# A helical minibinder against a Methylobacteriaceae glycoside hydrolase

The target is a glycoside hydrolase from Methylobacteriaceae, possibly just one domain of the full protein.

Target sequence: MIERAGFLAGLRRRPYDPVTFNCWHAASLIERELFGRALPLVEIEGMGFRDRVEAFRSHPERRTWREISAPIDGAFVLMGRARGREHHCGVWLAEGGGRIWHGDTPHGVIDDFPLELAQSRRWRLSYHFPV

The site centres on a short target helix that includes Pro114, Leu115, Glu116, Ala118 and Gln119, with Phe113 just before it. Around it lie a loop running from Gly96 to Gly98, another containing Ala70 and Pro71, and a strand bearing Arg124, Leu125 and Tyr127. The binder has 83 residues and lays its first two helices against this surface.

Starting binder sequence: MKELNDEEIKEIRNVVIAVLEEAFFPHQALVDKNGGSPESEELWRELVRILKSIKEARDEESFAIALEEVKKLAEAIEKQLSQ

All structures and outcomes here come from computation, and none has been measured experimentally. Each trial makes a substitution in the binder and is compared with the parent sequence, the best design up to that point.

## The middle of helix 1

The first trial, Glu21Arg, is predicted to be severely damaging. The binder's Glu21 rests against the target's Phe113 and Pro114 and also against Leu115, to whose backbone it hydrogen-bonds. With arginine, no reliable bound arrangement emerges. The longer side chain may not fit so close to the target's main chain, and it cannot accept a hydrogen bond as glutamate does.

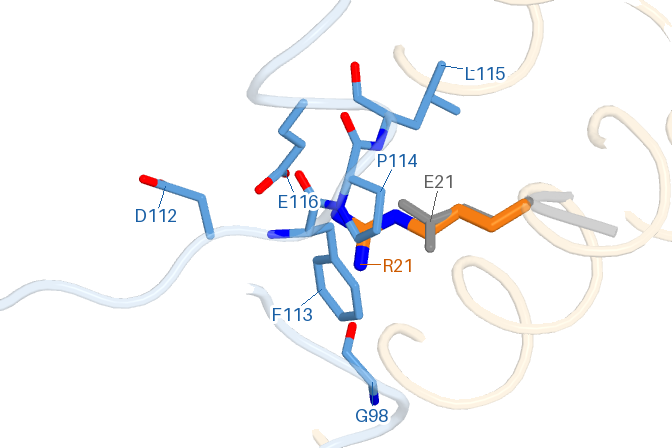
Glu21Arg laid onto the earlier design's pose near target Phe113, Pro114 and Leu115, with the old side chain gray, the new one orange and target residues blue. Here and below, any dashes link polar atoms that lie close in one sampled model; some don't hold up in repeat predictions, and the text doesn't count them.

With Glu21Gln, predicted binding is stronger. Glutamine keeps the packing and the hydrogen bond of glutamate and adds a hydrogen bond to the backbone of the target's Gly98. The binder's Phe25 also gains contact with target Pro114, although Asn14 and Gln28 give up some packing. An amide of nearly the same size can both donate and accept hydrogen bonds with no charge to bury, which probably suits this stretch of exposed backbone. This variant becomes the parent sequence.

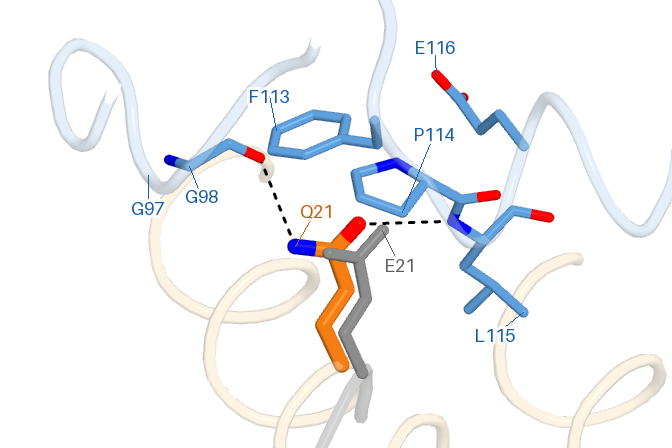
Glu21Gln with target Gly97, Gly98, Phe113, Pro114 and Leu115.

Val19Ala is predicted to be tolerated, with no real change. Neither side chain makes lasting contact with the target, and the binder's Asn14 merely shifts from target Phe113 to Gly96. The parent sequence keeps valine.

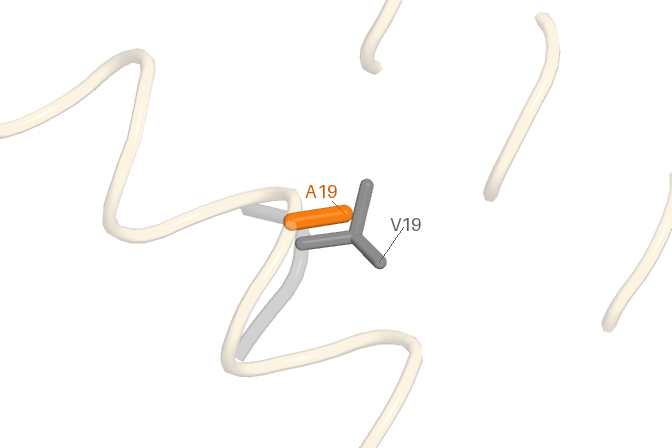
Val19Ala, with no target residue close enough to be drawn.

## Helix 2 along the target's helix

Computed binding goes down with Lys55Tyr. The binder's Lys55 lies against the target's Glu116 and forms a salt bridge with it. Tyrosine still touches and hydrogen-bonds to that glutamate, but a neutral hydroxyl is probably a poor substitute for a complementary charge.

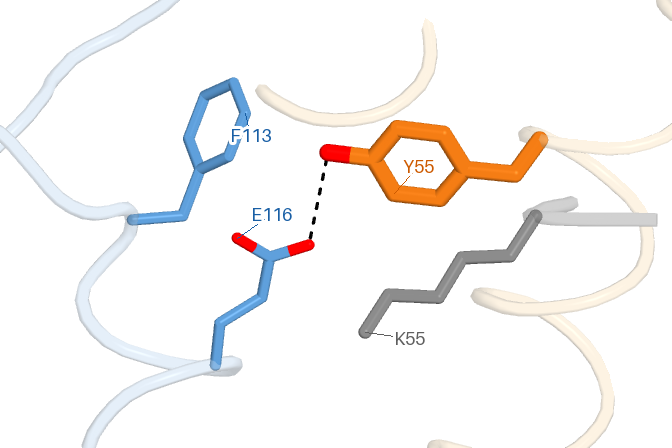
Lys55Tyr beside target Phe113 and Glu116.

Trp44Asn also weakens predicted binding. The binder's tryptophan covers the target's Leu115, Ala118 and Gln119, whereas asparagine offers only a hydrogen bond to Gln119. The binder's Gln21 loses its bond to the Leu115 backbone as well. A small polar group apparently cannot make up for the nonpolar surface that a ring covers.

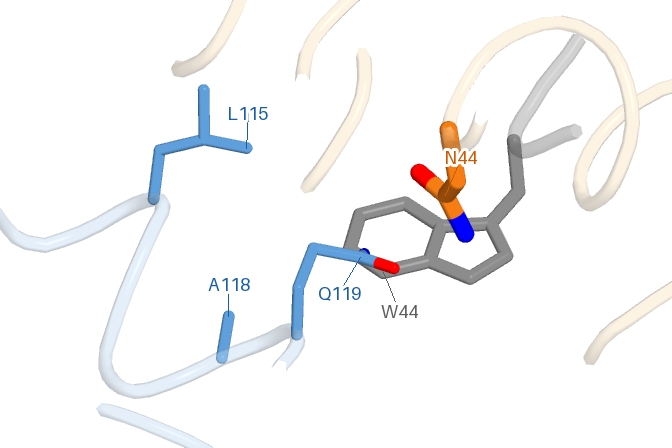
Trp44Asn with target Leu115, Ala118 and Gln119.

One helical turn along, Val48Ala is predicted to be damaging. Valine sits against the target's Gln119, which alanine scarcely reaches, and the bond from binder Gln21 to target Leu115 again disappears. Removing the valine's methyl groups likely leaves the two helices loosely fitted here.

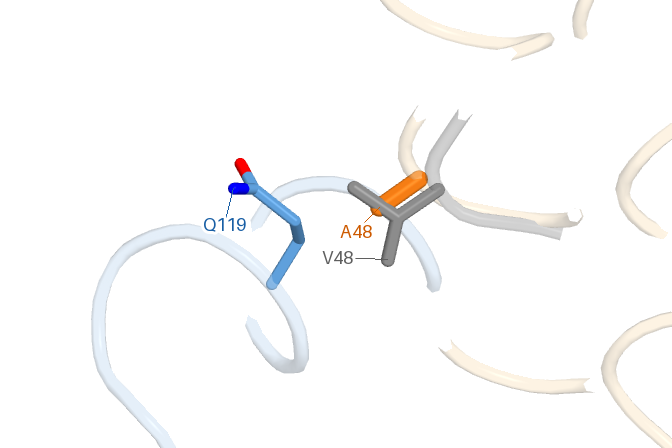
Val48Ala next to target Gln119.

## Helix 1 at the glycine loop and the nonpolar patch

For Ala18Gln, predicted binding is weaker. Both side chains touch the target's Gly97, so the extra length finds no new partner. Meanwhile the binder's Leu47 loses contact with target Leu115, and Asn14 moves from target Phe113 to Gly96. The helix passes close to the loop here, and a bulkier residue may nudge the binder out of place.

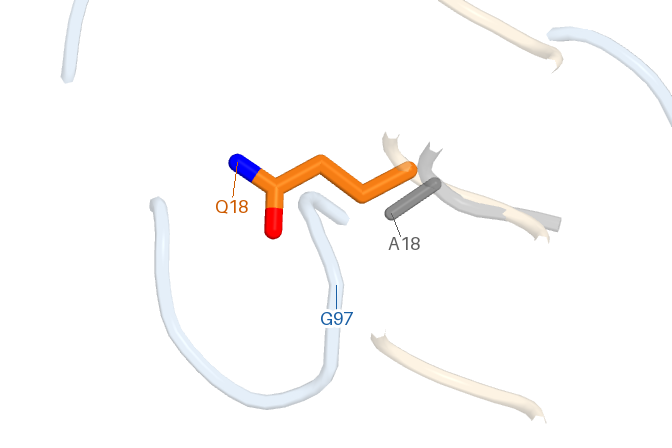
Ala18Gln against target Gly97.

Phe24Asp sends computed binding down sharply. The binder's Phe24 lies over the target's Pro114, Leu115 and Ala118, and the aspartate variant has no dependable docked structure. The likely cost is twofold: the ring's hydrophobic packing is gone, and a carboxylate that needs water or a polar partner faces a nonpolar patch.

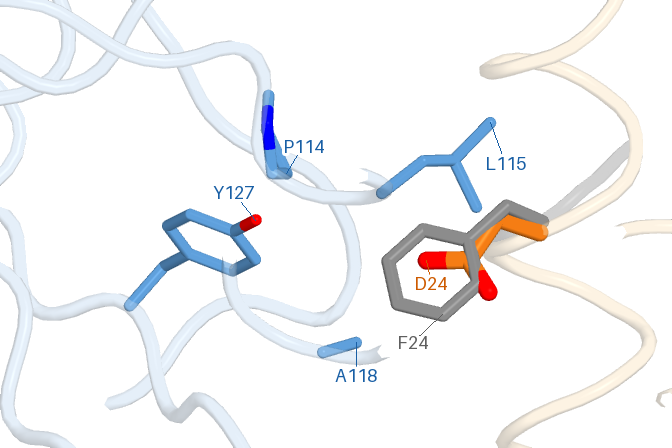
Phe24Asp with target Pro114, Leu115, Ala118 and Tyr127.

## Around Leu115 and the edges of the interface

Trp44Phe is predicted to be advantageous. Phenylalanine covers the same target residues as tryptophan: Leu115, Ala118 and Gln119. The contacts do not explain the gain, since the binder's Asn14 loses its hydrogen bond to target Arg99 and trades Phe113 for Gly96, while Gln21 loses its bond to the Leu115 backbone. Taken with the asparagine result, this suggests that the position needs a nonpolar ring and that the smaller one fits more comfortably. The parent sequence is now Glu21Gln+Trp44Phe.

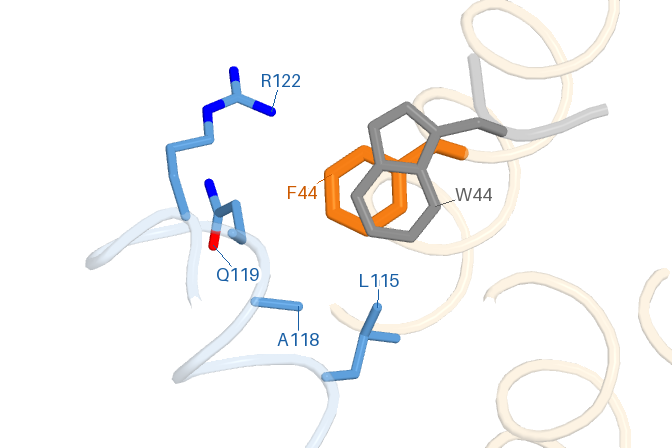
Trp44Phe with target Leu115, Ala118, Gln119 and Arg122.

With Asp32Pro, computed binding goes down. The binder's Asp32 forms a salt bridge with the target's Arg124, while proline only grazes Arg122. The lost charge pair is a plausible cause, though proline lacks a backbone NH and may also distort this end of helix 1.

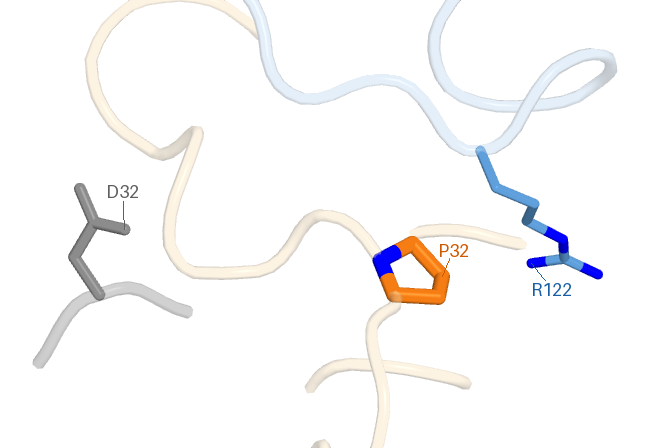
Asp32Pro near target Arg122, with the old binder laid onto the new pose.

Predicted binding is much weaker for Leu47Arg. Arginine still touches the target's Leu115, as leucine does, but the surroundings rearrange. The binder's Phe44 comes off Leu115 and Phe25 off target Pro114. New contacts, including a salt bridge from binder Glu41 to target Arg122, do not compensate. A long, charged side chain probably disturbs the hydrophobic cluster around Leu115.

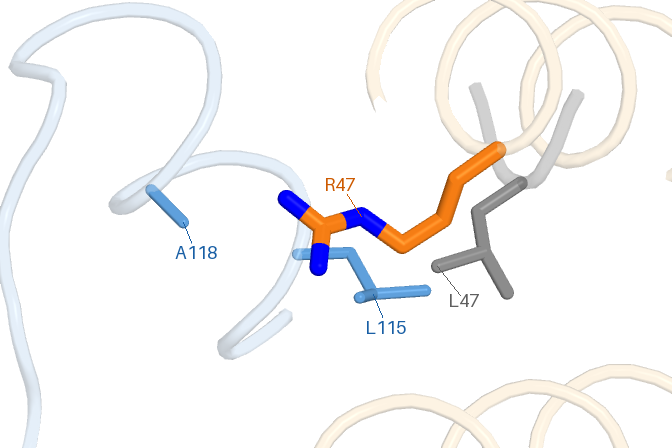
Leu47Arg with target Leu115 and Ala118.

Ser82Ala leaves predicted binding essentially unchanged. The position is at the end of the binder's third helix, where neither residue has a persistent contact with the target. Serine is retained.

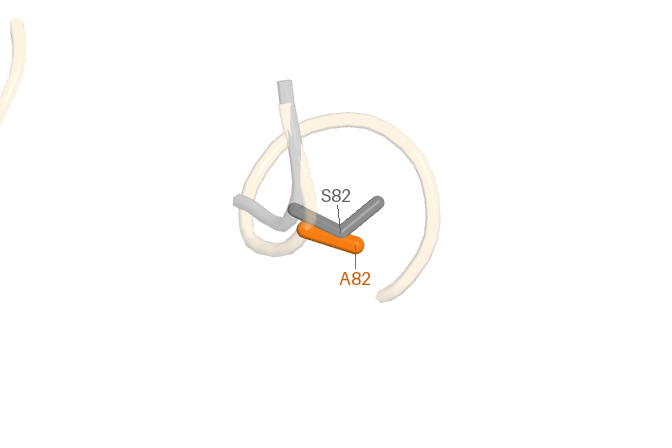
Ser82Ala, with no target residue near enough to show.

Leu47Asp is predicted to be strongly damaging. Aspartate also stays in touch with the target's Leu115, but the binder's Leu20 loses that residue and Phe44 loses target Ala118. The salt bridge between binder Glu41 and target Arg122 reappears, along with some new packing, again without rescue. Since both charges fare badly, the position appears to need a nonpolar side chain, and merely reaching Leu115 is not enough.

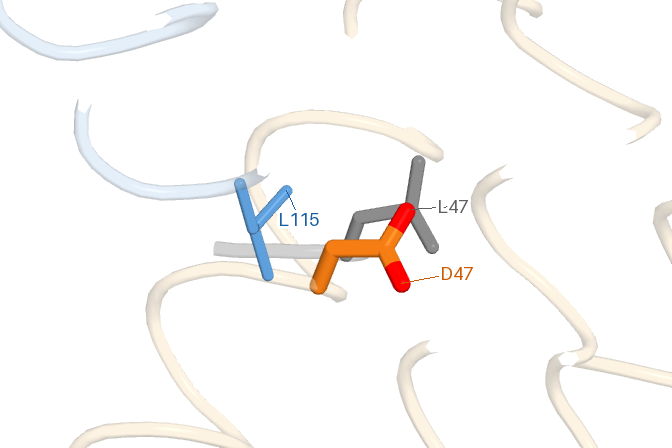
Leu47Asp beside target Leu115.

## Side chains facing Gly97, Gln119 and Leu115

Ala18Gly is predicted to be tolerated, with about the same result as the parent sequence, which keeps alanine. Glycine makes only faint contact with the target's Gly97, and the binder's Asn14 regains its hydrogen bond to target Arg99. Set beside the glutamine result, this suggests that staying small matters more here than the packing of alanine's methyl group.

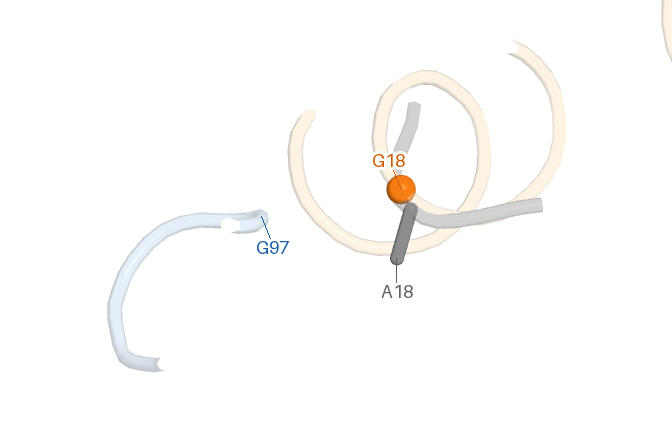
Ala18Gly facing target Gly97.

Computed binding holds steady with Val48Ile. Isoleucine keeps the contact with the target's Gln119 and extends to Leu115, and the binder's Gln21 recovers its bond to the Leu115 backbone. These additions bring no clear benefit, so valine stays. Either branched side chain seems to fill the space that alanine leaves open.

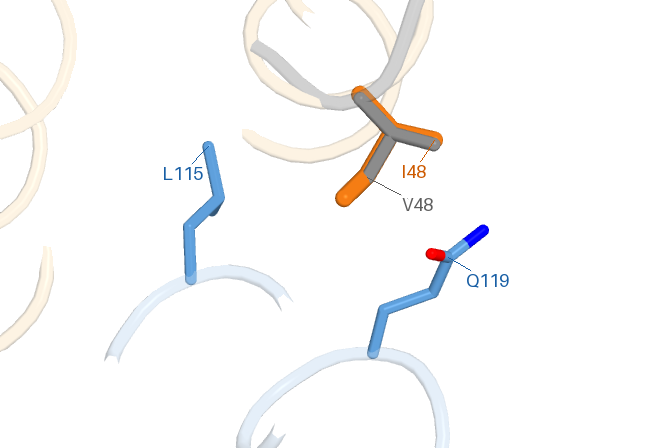
Val48Ile with target Leu115 and Gln119.

Leu47Phe makes predicted binding far weaker. The leucine's contact with target Leu115 gives way to a complex that cannot be modelled with confidence. Phenylalanine is nonpolar, so hydrophobicity alone does not satisfy this position. Together with the charged variants, it points to a snug space that suits leucine's size and shape as well as its chemistry.

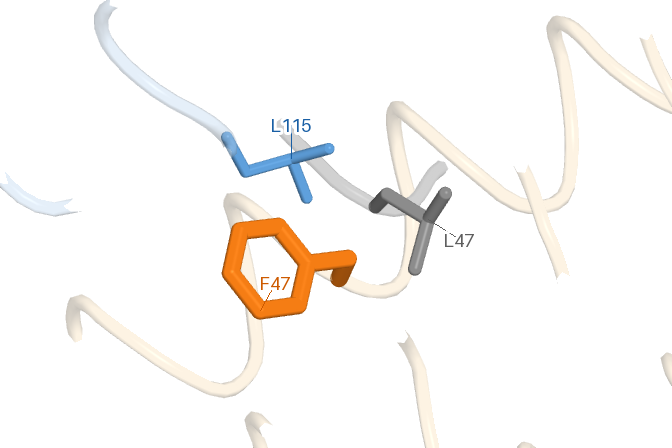
Leu47Phe next to target Leu115.

Gln21Phe is predicted to be severely damaging. In the parent sequence, Gln21 hydrogen-bonds to the backbone of the target's Gly97 and Gly98 and leans on Phe113 and Pro114. With phenylalanine, no trustworthy binding mode is found. The ring cannot make those hydrogen bonds and, like arginine, is probably too large for the space.

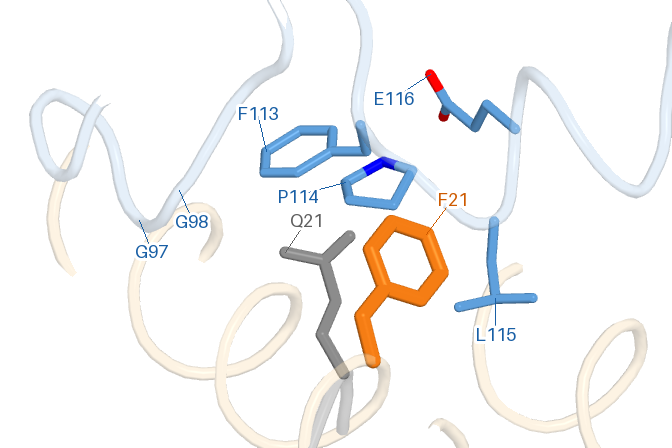
Gln21Phe among target Gly97, Gly98, Phe113, Pro114 and Leu115.

## What the site asks of a binder

The best design is Glu21Gln+Trp44Phe. Its predicted binding is far stronger than that of the starting design, and its interface is modelled with confidence.

Final binder sequence: MKELNDEEIKEIRNVVIAVLQEAFFPHQALVDKNGGSPESEELFRELVRILKSIKEARDEESFAIALEEVKKLAEAIEKQLSQ

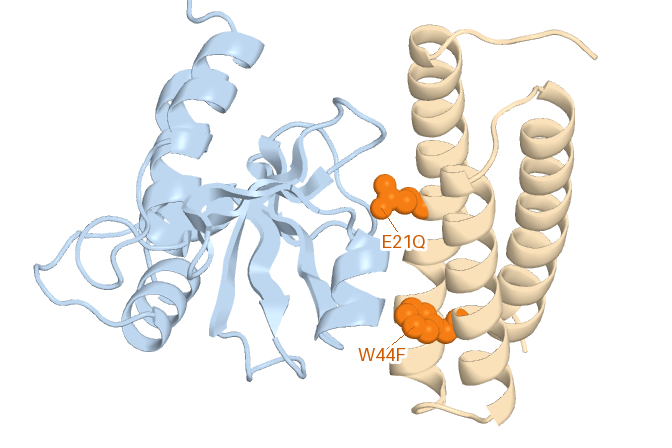
The final complex, with the target pale blue, the binder pale orange and the side chains that differ from the start shown as orange spheres.

The predictions favor a closely fitted hydrophobic cluster around the target's Leu115 and its neighbours Pro114, Ala118 and Gln119. On the binder this means phenylalanine at 24, phenylalanine in preference to tryptophan at 44, leucine at 47, and valine or isoleucine at 48. The binder's Leu20 and Leu51 join this cluster, Ile17 meets target Phe113, and Phe25 covers target Ala70, Pro71, Pro114 and Tyr127, though none of these binder positions is tested by substitution.

Beside the cluster, the predictions favor glutamine at binder position 21, where a neutral amide can hydrogen-bond to the target's glycine loop, and alanine or glycine at 18. At the edges they favor complementary charges, with binder Lys55 opposite target Glu116 and binder Asp32 opposite target Arg124. Binder positions 19 and 82 lie off the interface and accept alanine with little predicted effect.

The changes to avoid, by these predictions, are charge at 24 or 47, bulk at 18, 21 or 47, small side chains at 44 or 48, and loss of the edge salt bridges. Extra contacts do not by themselves improve computed binding, and the gains come from modest substitutions that keep the character of a side chain while adjusting its charge or size.